The starting design is a nanobody that sits across the strands and neighbouring helices of the KH type-2 domain of the GTPase Era from Leuconostoc citreum.

Target sequence: TRQEVPHSVAVVIDKIAREDEEKIHIQASIIVERPTQKNIIIGKQGTMIKNIGTRARKDIERLMGDKVFLETWVKVEP

Starting nanobody: QVQLVESGGGLVQAGDSLRLSCAASGRTSGIRSMGWFRQALGKEREFVAVIMFVFDTTYYTDSVKGRFTISRDNAKNTVYLQMNSLKPEDTAVYYCARKDPSGASNAESESDYDYWGQGTQVTVSS

Computed backbone of the complex, before any changes:
């Protein structure tokens, strides 16, 4: 059986490119259904999304062995 | 060690266009993304637009979509904000800012920007 994506949240890698032999740039979207969910993901003064992104960046760097720049956007798509 | 200087502000009529420039100097090789914010009198500074240099991807706050365009000139380390169909509610001090290059962030939050210009006033009369 395929894993089911939660109906309120999806994560999409929009773009990935190697900037040079040591650096990778990733743009990702966190898609939520409602504006209130966007506020939760972003958190007060952006702290929640920054923490989420920092952890993800470190995990990706560990897996790939390259320096990673990860930029995220939270999008509302009902 | 990055300095940002805005220019191009002024007084215009509703419906007019205006183009802002943000020139970056200093250690510019680490700049990966730059944005524009604005602050109207008595209000909090708010996100307007951002451009991400690697992909030239742009993102705008809803109230300016279709009217404002952010762009850049790679050779000159300069970012522009073309503002068309200006409205009185666009009146504000406009700031350019460099997004913190340290990684994952929310481009709409001013806390993710580490260097800021002094600002340039845009006034749109009705």
């Amino acid at each position: 059986t395929r894993q089911e994506v939660p109906h309120s949240v999806a994560v999409v890698i929009d773009k990935i490119a190697r900037e040079d032999e040591e650096k990778i740039h990733i743009q990702a979207s966190i898609i939520v259904e409602r504006p209130t969910q966007k506020n939760i993901i972003i958190g007060k003064q952006g702290t929640m999304i920054k923490n989420i992104g920092t952890r993800a960046r470190k995990d990706i760097e560990r897996l790939m062995g390259d320096k990673v720049f990860l930029e995220t956007w939270v999008k509302v798509e009902p | 060690q990055v300095q940002l200087v805005e220019s191009g502000g002024g007084l215009v009529q509703a419906g007019d266009s205006l183009r802002l420039s943000c020139a970056a100097s200093g250690r510019t090789s680490g700049i990966r993304s730059m944005g524009w914010f604005r602050q109207a009198l008595g209000k909090e500074r708010e996100f307007v637009a951002v451009i991400m240099f690697v992909f030239d991807t742009t993102y705008y706050t809803d109230s300016v979509k279709g009217r404002f365009t952010i762009s850049r000139d790679n050779a000159k380390n300069t970012v522009y904000l073309q503002m068309n169909s200006l409205k009185p509610e666009d009146t504000a001090v406009y700031y350019c800012a460099r997004k913190d290059p340290s990684g994952a962030s929310n481009a709409e939050s001013e806390s993710d920007y580490d260097y800021w210009g002094q600002g340039t006033q845009v006034t749109v009369s009705s």

Every structure and binding outcome here comes from computation, not experiment. Residues are numbered sequentially along each chain, not by an antibody scheme.

The binder's CDR2 loop covers the strands, with Phe55 against target residues including Ile16 and His25, and Met52 and Tyr59 against target Trp73. In CDR1, Arg32 forms a salt bridge with target Glu19. CDR3 pairs its backbone with target Thr72 and reaches the helices, where binder Glu108 and Asp112 form salt bridges with target Lys38 and Lys50. Each round makes a change to the current lead, the best binder so far, beginning with this one.

Q: What happens when binder Ala107 is changed to Ser?

A: The modelled interaction stays about the same. This CDR3 alanine rests against target Trp73. Serine keeps that contact and adds hydrogen bonding to target Glu71, which may only repay the cost of taking polar groups out of water. Ala107 stays.

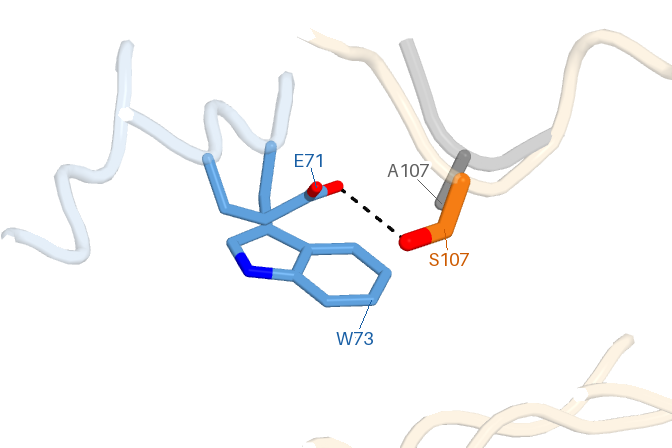
Ala107 to Ser near target Glu71 and Trp73, with the old side chain gray, the new one orange and target residues blue. Each close-up shows one of several predicted models, with close polar atoms joined by dashes; the text goes by what most predictions agree on, which may be fewer bonds.

Q: And Asp112 to Glu, further along CDR3?

A: There is no clear predicted gain or loss. Aspartate forms a salt bridge with target Lys50, while the longer glutamate simply lies against it. That bridge seems to contribute little, and the change is not kept.

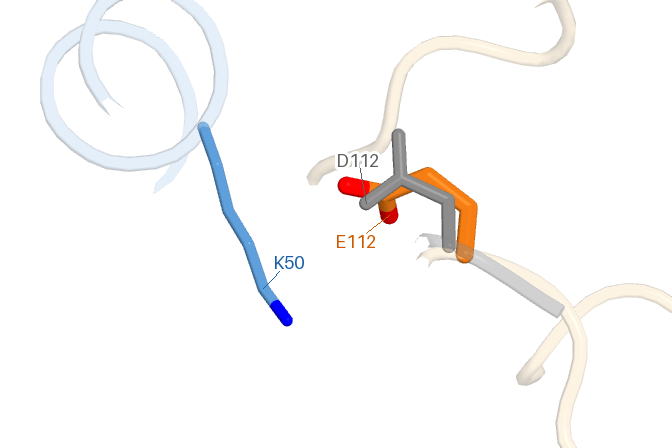
Asp112 to Glu beside target Lys50.

Q: What does Ala104 to Asn do?

A: The prediction is essentially level. This CDR3 alanine touches Gly53 on a target helix. Asparagine also reaches target Thr54, Arg57 and Leu70, hydrogen bonding to the threonine and arginine. More contacts need not make a better design, and alanine remains.

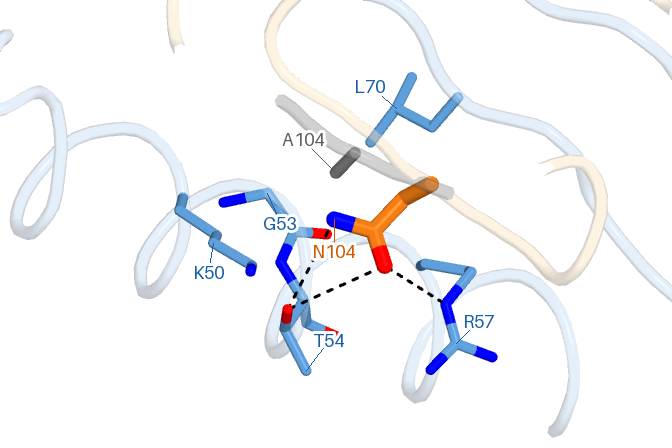
Ala104 to Asn among target Gly53, Thr54, Arg57 and Leu70.

Q: How does Gly103 to Asp fare next door?

A: It makes little predicted difference. Glycine only grazes target Arg57 and Leu70, and aspartate grazes just the leucine, forming no salt bridge with the arginine. Elsewhere, the bridge from binder Asp112 to target Lys50 disappears, again at no evident cost. The starting design is still the current lead.

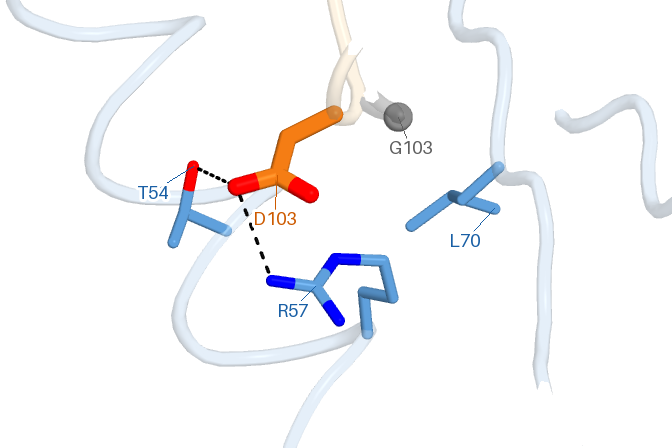
Gly103 to Asp near target Thr54, Arg57 and Leu70.

Q: What comes of Asn106 to Phe in the same loop?

A: Modelled binding holds steady. Asparagine contacts target Ile49, and the aromatic ring extends this to Ile42. Hydrogen bonds also appear from binder Tyr59 to target Lys38 and from binder Ser111 to target Lys50. The contacts do not explain why this brings no benefit, and Asn106 stays.

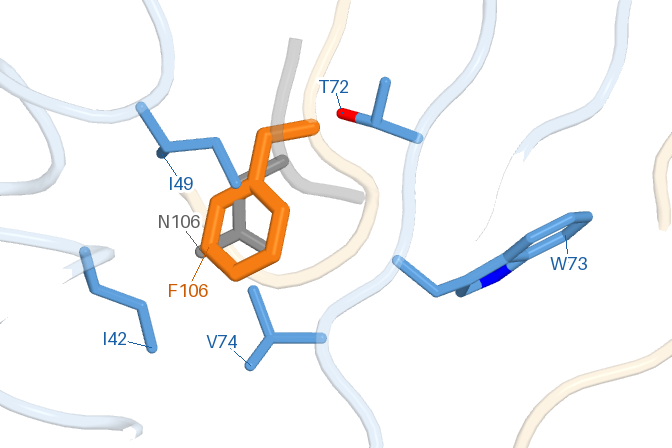
Asn106 to Phe with target Ile42, Ile49 and Thr72.

Q: Over in CDR2, what is the effect of Met52 to Leu?

A: The modelled interaction gets stronger. Methionine lies against target Glu71 and Trp73, whereas leucine lies against Gln27 and Glu71. Target Trp73 picks up contacts from binder Phe47, in the framework, and binder Glu108. The shorter, branched side chain may let its neighbours settle more closely onto the strands. Leu52 joins the current lead.

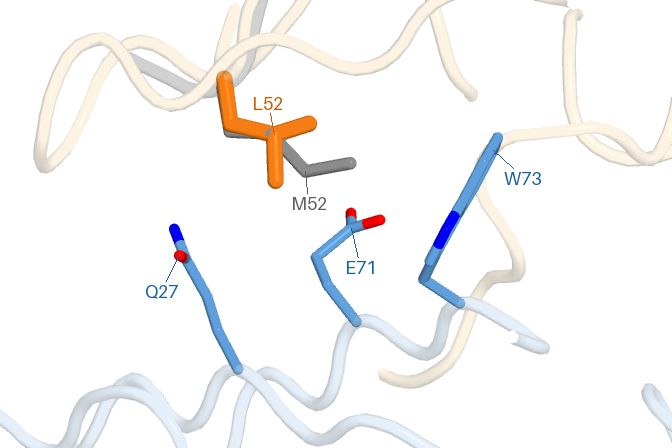
Met52 to Leu beside target Gln27, Glu71 and Trp73.

Q: With Leu52 in place, what about Ala107 to Leu?

A: This round is a predicted tie. In the current lead, alanine touches target Trp73 and pairs its backbone with target Thr72. Leucine preserves both and also reaches target Glu71, so the larger side chain fits but offers no clear advantage in this design. It is not carried forward.

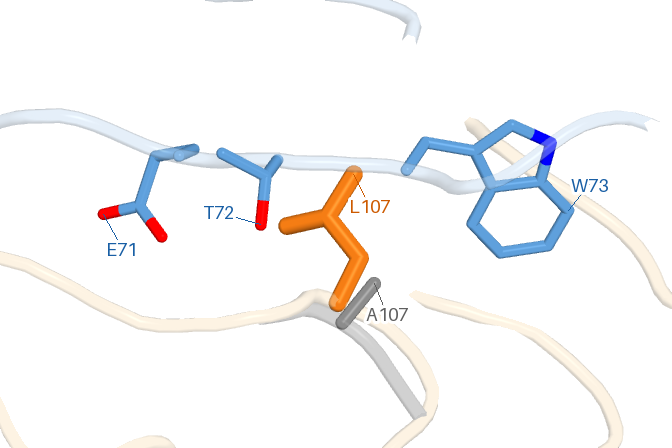
Ala107 to Leu near target Glu71, Thr72 and Trp73.

Q: What follows from Ser105 to Leu in CDR3?

A: A predicted loss follows. Serine now pairs its backbone with target Leu70 and Thr72, and its hydroxyl bonds to target Glu71. Leucine retains the backbone pairing but has no hydroxyl. Its neighbours suffer too: binder Gly103 and Asn106 lose hydrogen bonds to target Leu70 and Thr72 respectively, and binder Ala104 leaves target Arg57. Bulk here probably disturbs the loop's fit along the strand, and serine stays.

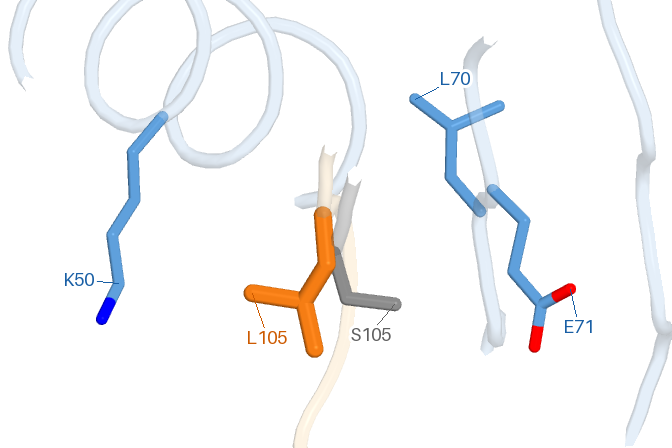
Ser105 to Leu with target Lys50, Leu70 and Glu71.

Q: How does the design respond to Glu108 to Gln?

A: It shows a predicted gain. This CDR3 glutamate forms a salt bridge with target Lys38 and touches Trp73. Glutamine gives up the bridge, nestles against target Ile42, Trp73 and Val74, and hydrogen bonds to the Val74 backbone. A neutral amide can donate a hydrogen bond and is easier to bury than a carboxylate, which likely suits this largely nonpolar patch. The current lead now carries Leu52 and Gln108.

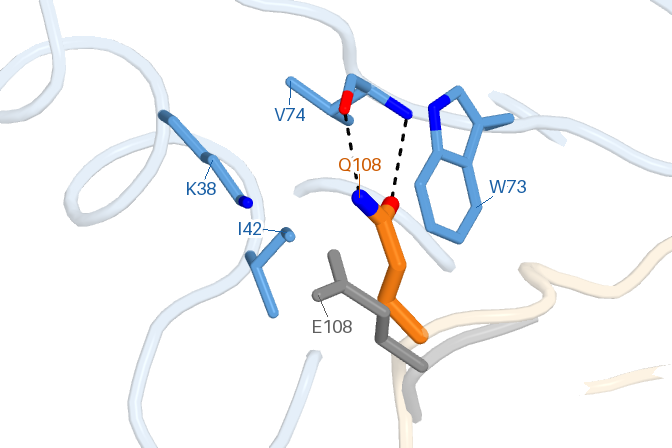
Glu108 to Gln among target Lys38, Ile42, Trp73 and Val74.

Q: What about Ser105 to Ala?

A: The modelled interaction weakens. Alanine keeps the backbone bonding to target Thr72, but loses the side-chain bond to Glu71 and the backbone pairing with Leu70. Since smaller and larger nonpolar replacements both do worse, the hydroxyl itself appears to matter. Ser105 is retained.

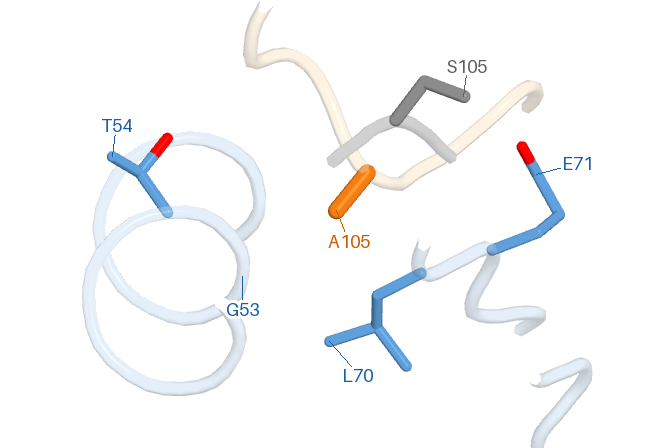
Ser105 to Ala near target Gly53, Thr54, Leu70 and Glu71.

Q: Where does Asn106 to Ser leave things?

A: Predicted binding is weaker. In the current lead, asparagine touches target Ile49 and hydrogen bonds to both the backbone and side chain of target Thr72. Serine loses the bond to the side chain, perhaps for lack of reach. New contacts from binder Arg32 to target His25 and from binder Ser109 to target Gly46 do not compensate, so the change is dropped.

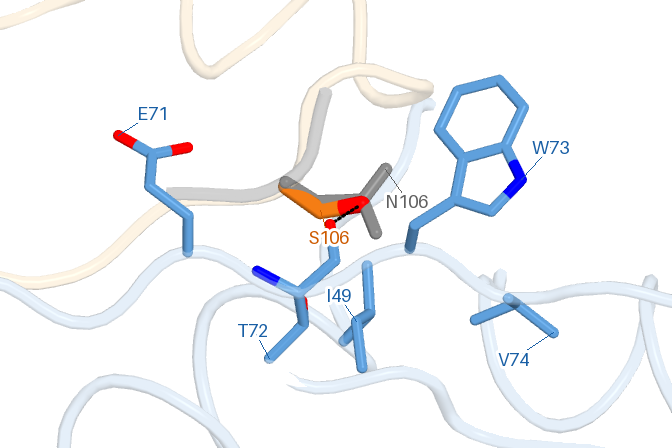
Asn106 to Ser beside target Ile49, Thr72 and Val74.

Q: What is the result of Gly103 to Val?

A: The result is a predicted loss. Glycine by now makes a backbone hydrogen bond with target Leu70, while valine merely brushes Leu70 and Arg57. The backbone bond between binder Ala107 and target Thr72 also goes. A branched residue may resist the shape that flexible glycine allows, and Gly103 stays.

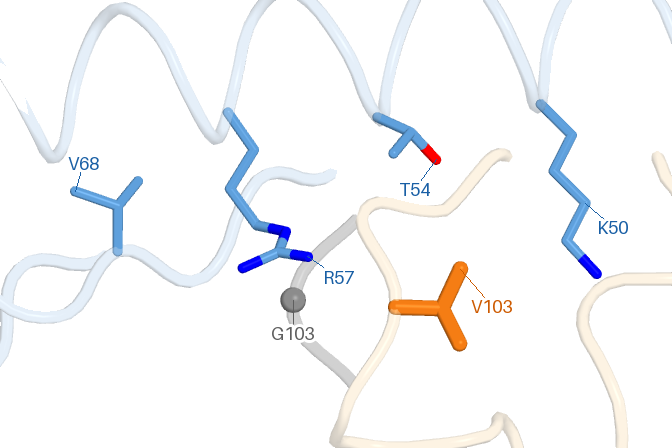
Gly103 to Val with target Lys50, Thr54, Arg57 and Val68.

Q: What does Ala107 to Leu do alongside both Leu52 and Gln108?

A: The modelled interaction gets much stronger. Leucine keeps the Trp73 contact and Thr72 backbone pairing with the target, and lies against target Glu71, where alanine had a hydrogen bond through its backbone. In CDR2, Thr57 gains contact with target Lys15, and Tyr59 touches and hydrogen bonds to target Gln27.

The same change was neutral before Gln108 arrived, and leucine's own contacts are alike in both rounds. The neighbouring glutamine may therefore position the loop so that filling this space improves the wider fit. Leu107 enters the current lead.

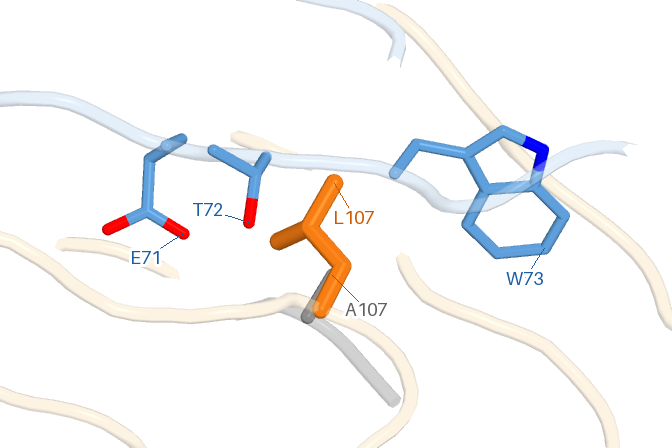
Ala107 to Leu beside target Glu71, Thr72 and Trp73.

Q: How does Asn106 to Val turn out?

A: It weakens the modelled interaction. Valine cannot reproduce asparagine's hydrogen bonds to target Thr72 and only skims that residue, Ile42, Ile49 and Val74. Among other shifts, binder Arg32 moves its salt bridge from target Glu71 to Glu19, and binder Glu44 loses its bridge to target Lys44. As with serine, poorer anchoring to Thr72 is a plausible cause. Asparagine remains.

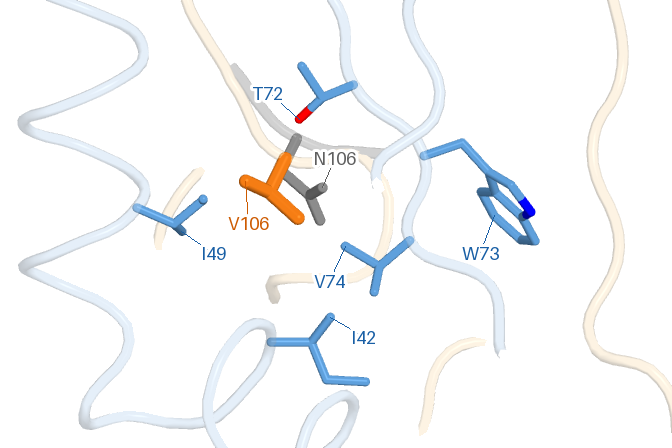
Asn106 to Val among target Ile42, Ile49, Thr72 and Val74.

Q: And Ala104 to Val?

A: The prediction hardly moves. Both side chains touch target Gly53, and valine trades contact with target Arg57 for Leu70. Together with the asparagine round, this suggests a fairly tolerant position. The current lead keeps alanine.

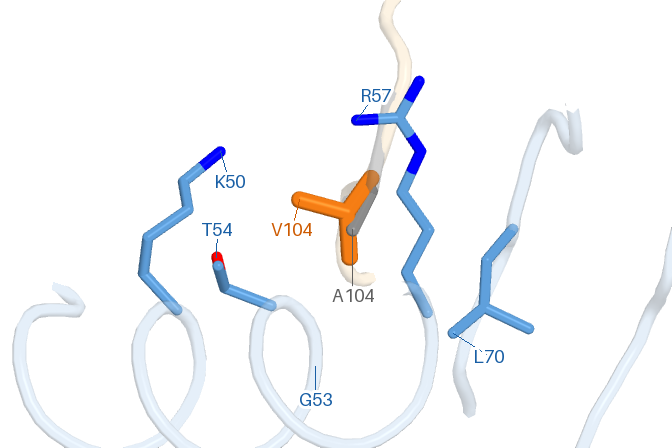
Ala104 to Val near target Gly53, Arg57 and Leu70.

Q: What happens with Gly103 to Met?

A: Modelled binding gets weaker. Methionine preserves the backbone bond to target Leu70 and adds contacts with target Arg57 and Phe69. However, binder Arg32 switches from target Glu71 to Glu19, and binder Thr57 leaves target Lys15. The added side chain may fit only at a cost elsewhere, and it is not kept.

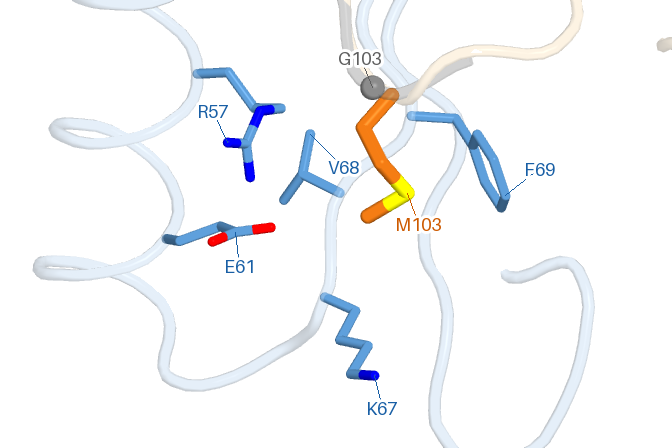
Gly103 to Met with target Arg57, Val68 and Phe69.

Q: How does Gly103 to Asn compare with the current lead?

A: It brings a large predicted loss. The backbone bond to target Leu70 survives, and asparagine touches target Arg57. Binder Arg32 again swaps target Glu71 for Glu19, while binder Glu44 and Ala104 lose their packing against target Lys44 and Gly53. This hints again that a side chain here unsettles the improved fit, though the contacts do not explain the size of the loss. Glycine stays.

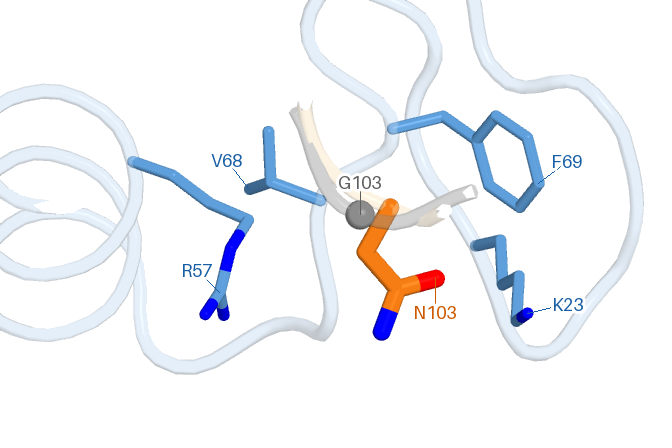
Gly103 to Asn near target Lys23, Arg57, Val68 and Phe69.

Q: Which design is best overall?

A: The one combining Met52 to Leu, Glu108 to Gln and Ala107 to Leu. Its interface is confidently modelled, and its predicted interaction is far stronger than that of the start.

Final nanobody: QVQLVESGGGLVQAGDSLRLSCAASGRTSGIRSMGWFRQALGKEREFVAVILFVFDTTYYTDSVKGRFTISRDNAKNTVYLQMNSLKPEDTAVYYCARKDPSGASNLQSESDYDYWGQGTQVTVSS

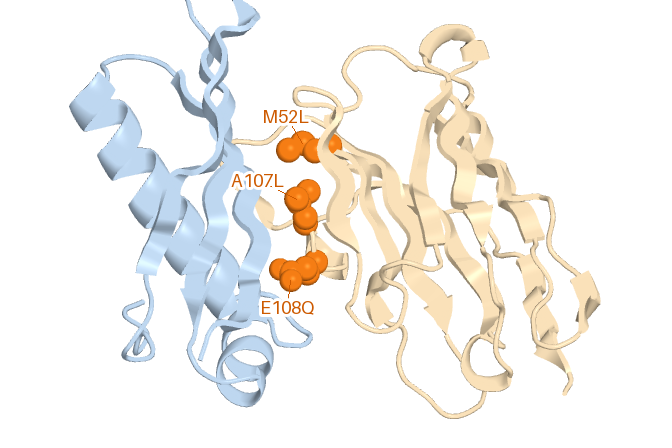
The final complex, with the target pale blue, the binder pale orange and side chains that differ from the start as orange spheres.

Q: What does this target want from a binder?

A: The predictions favor a CDR3 whose backbone pairs with the target strand at Leu70 and Thr72. That fit is best served by glycine at binder position 103, a serine hydroxyl at 105 for target Glu71, and an asparagine amide at 106 for target Thr72. Around it, they favor leucines at 52 and 107 against the strands, and a neutral amide at 108 reaching the target Val74 backbone. Binder aromatics Phe47, Phe55 and Tyr59 cover the strand face, while binder Arg32 and Lys99 supply positive charge for target Glu71.

Once the loop is seated, the predictions argue against side chains at 103, nonpolar replacements at 105 and smaller residues at 106, although the starting design tolerates Asp103 and Phe106. Extra contacts at 104 and the salt bridge at 112 appear to matter little. As position 107 shows, a neutral change can be worth revisiting after a neighbour changes.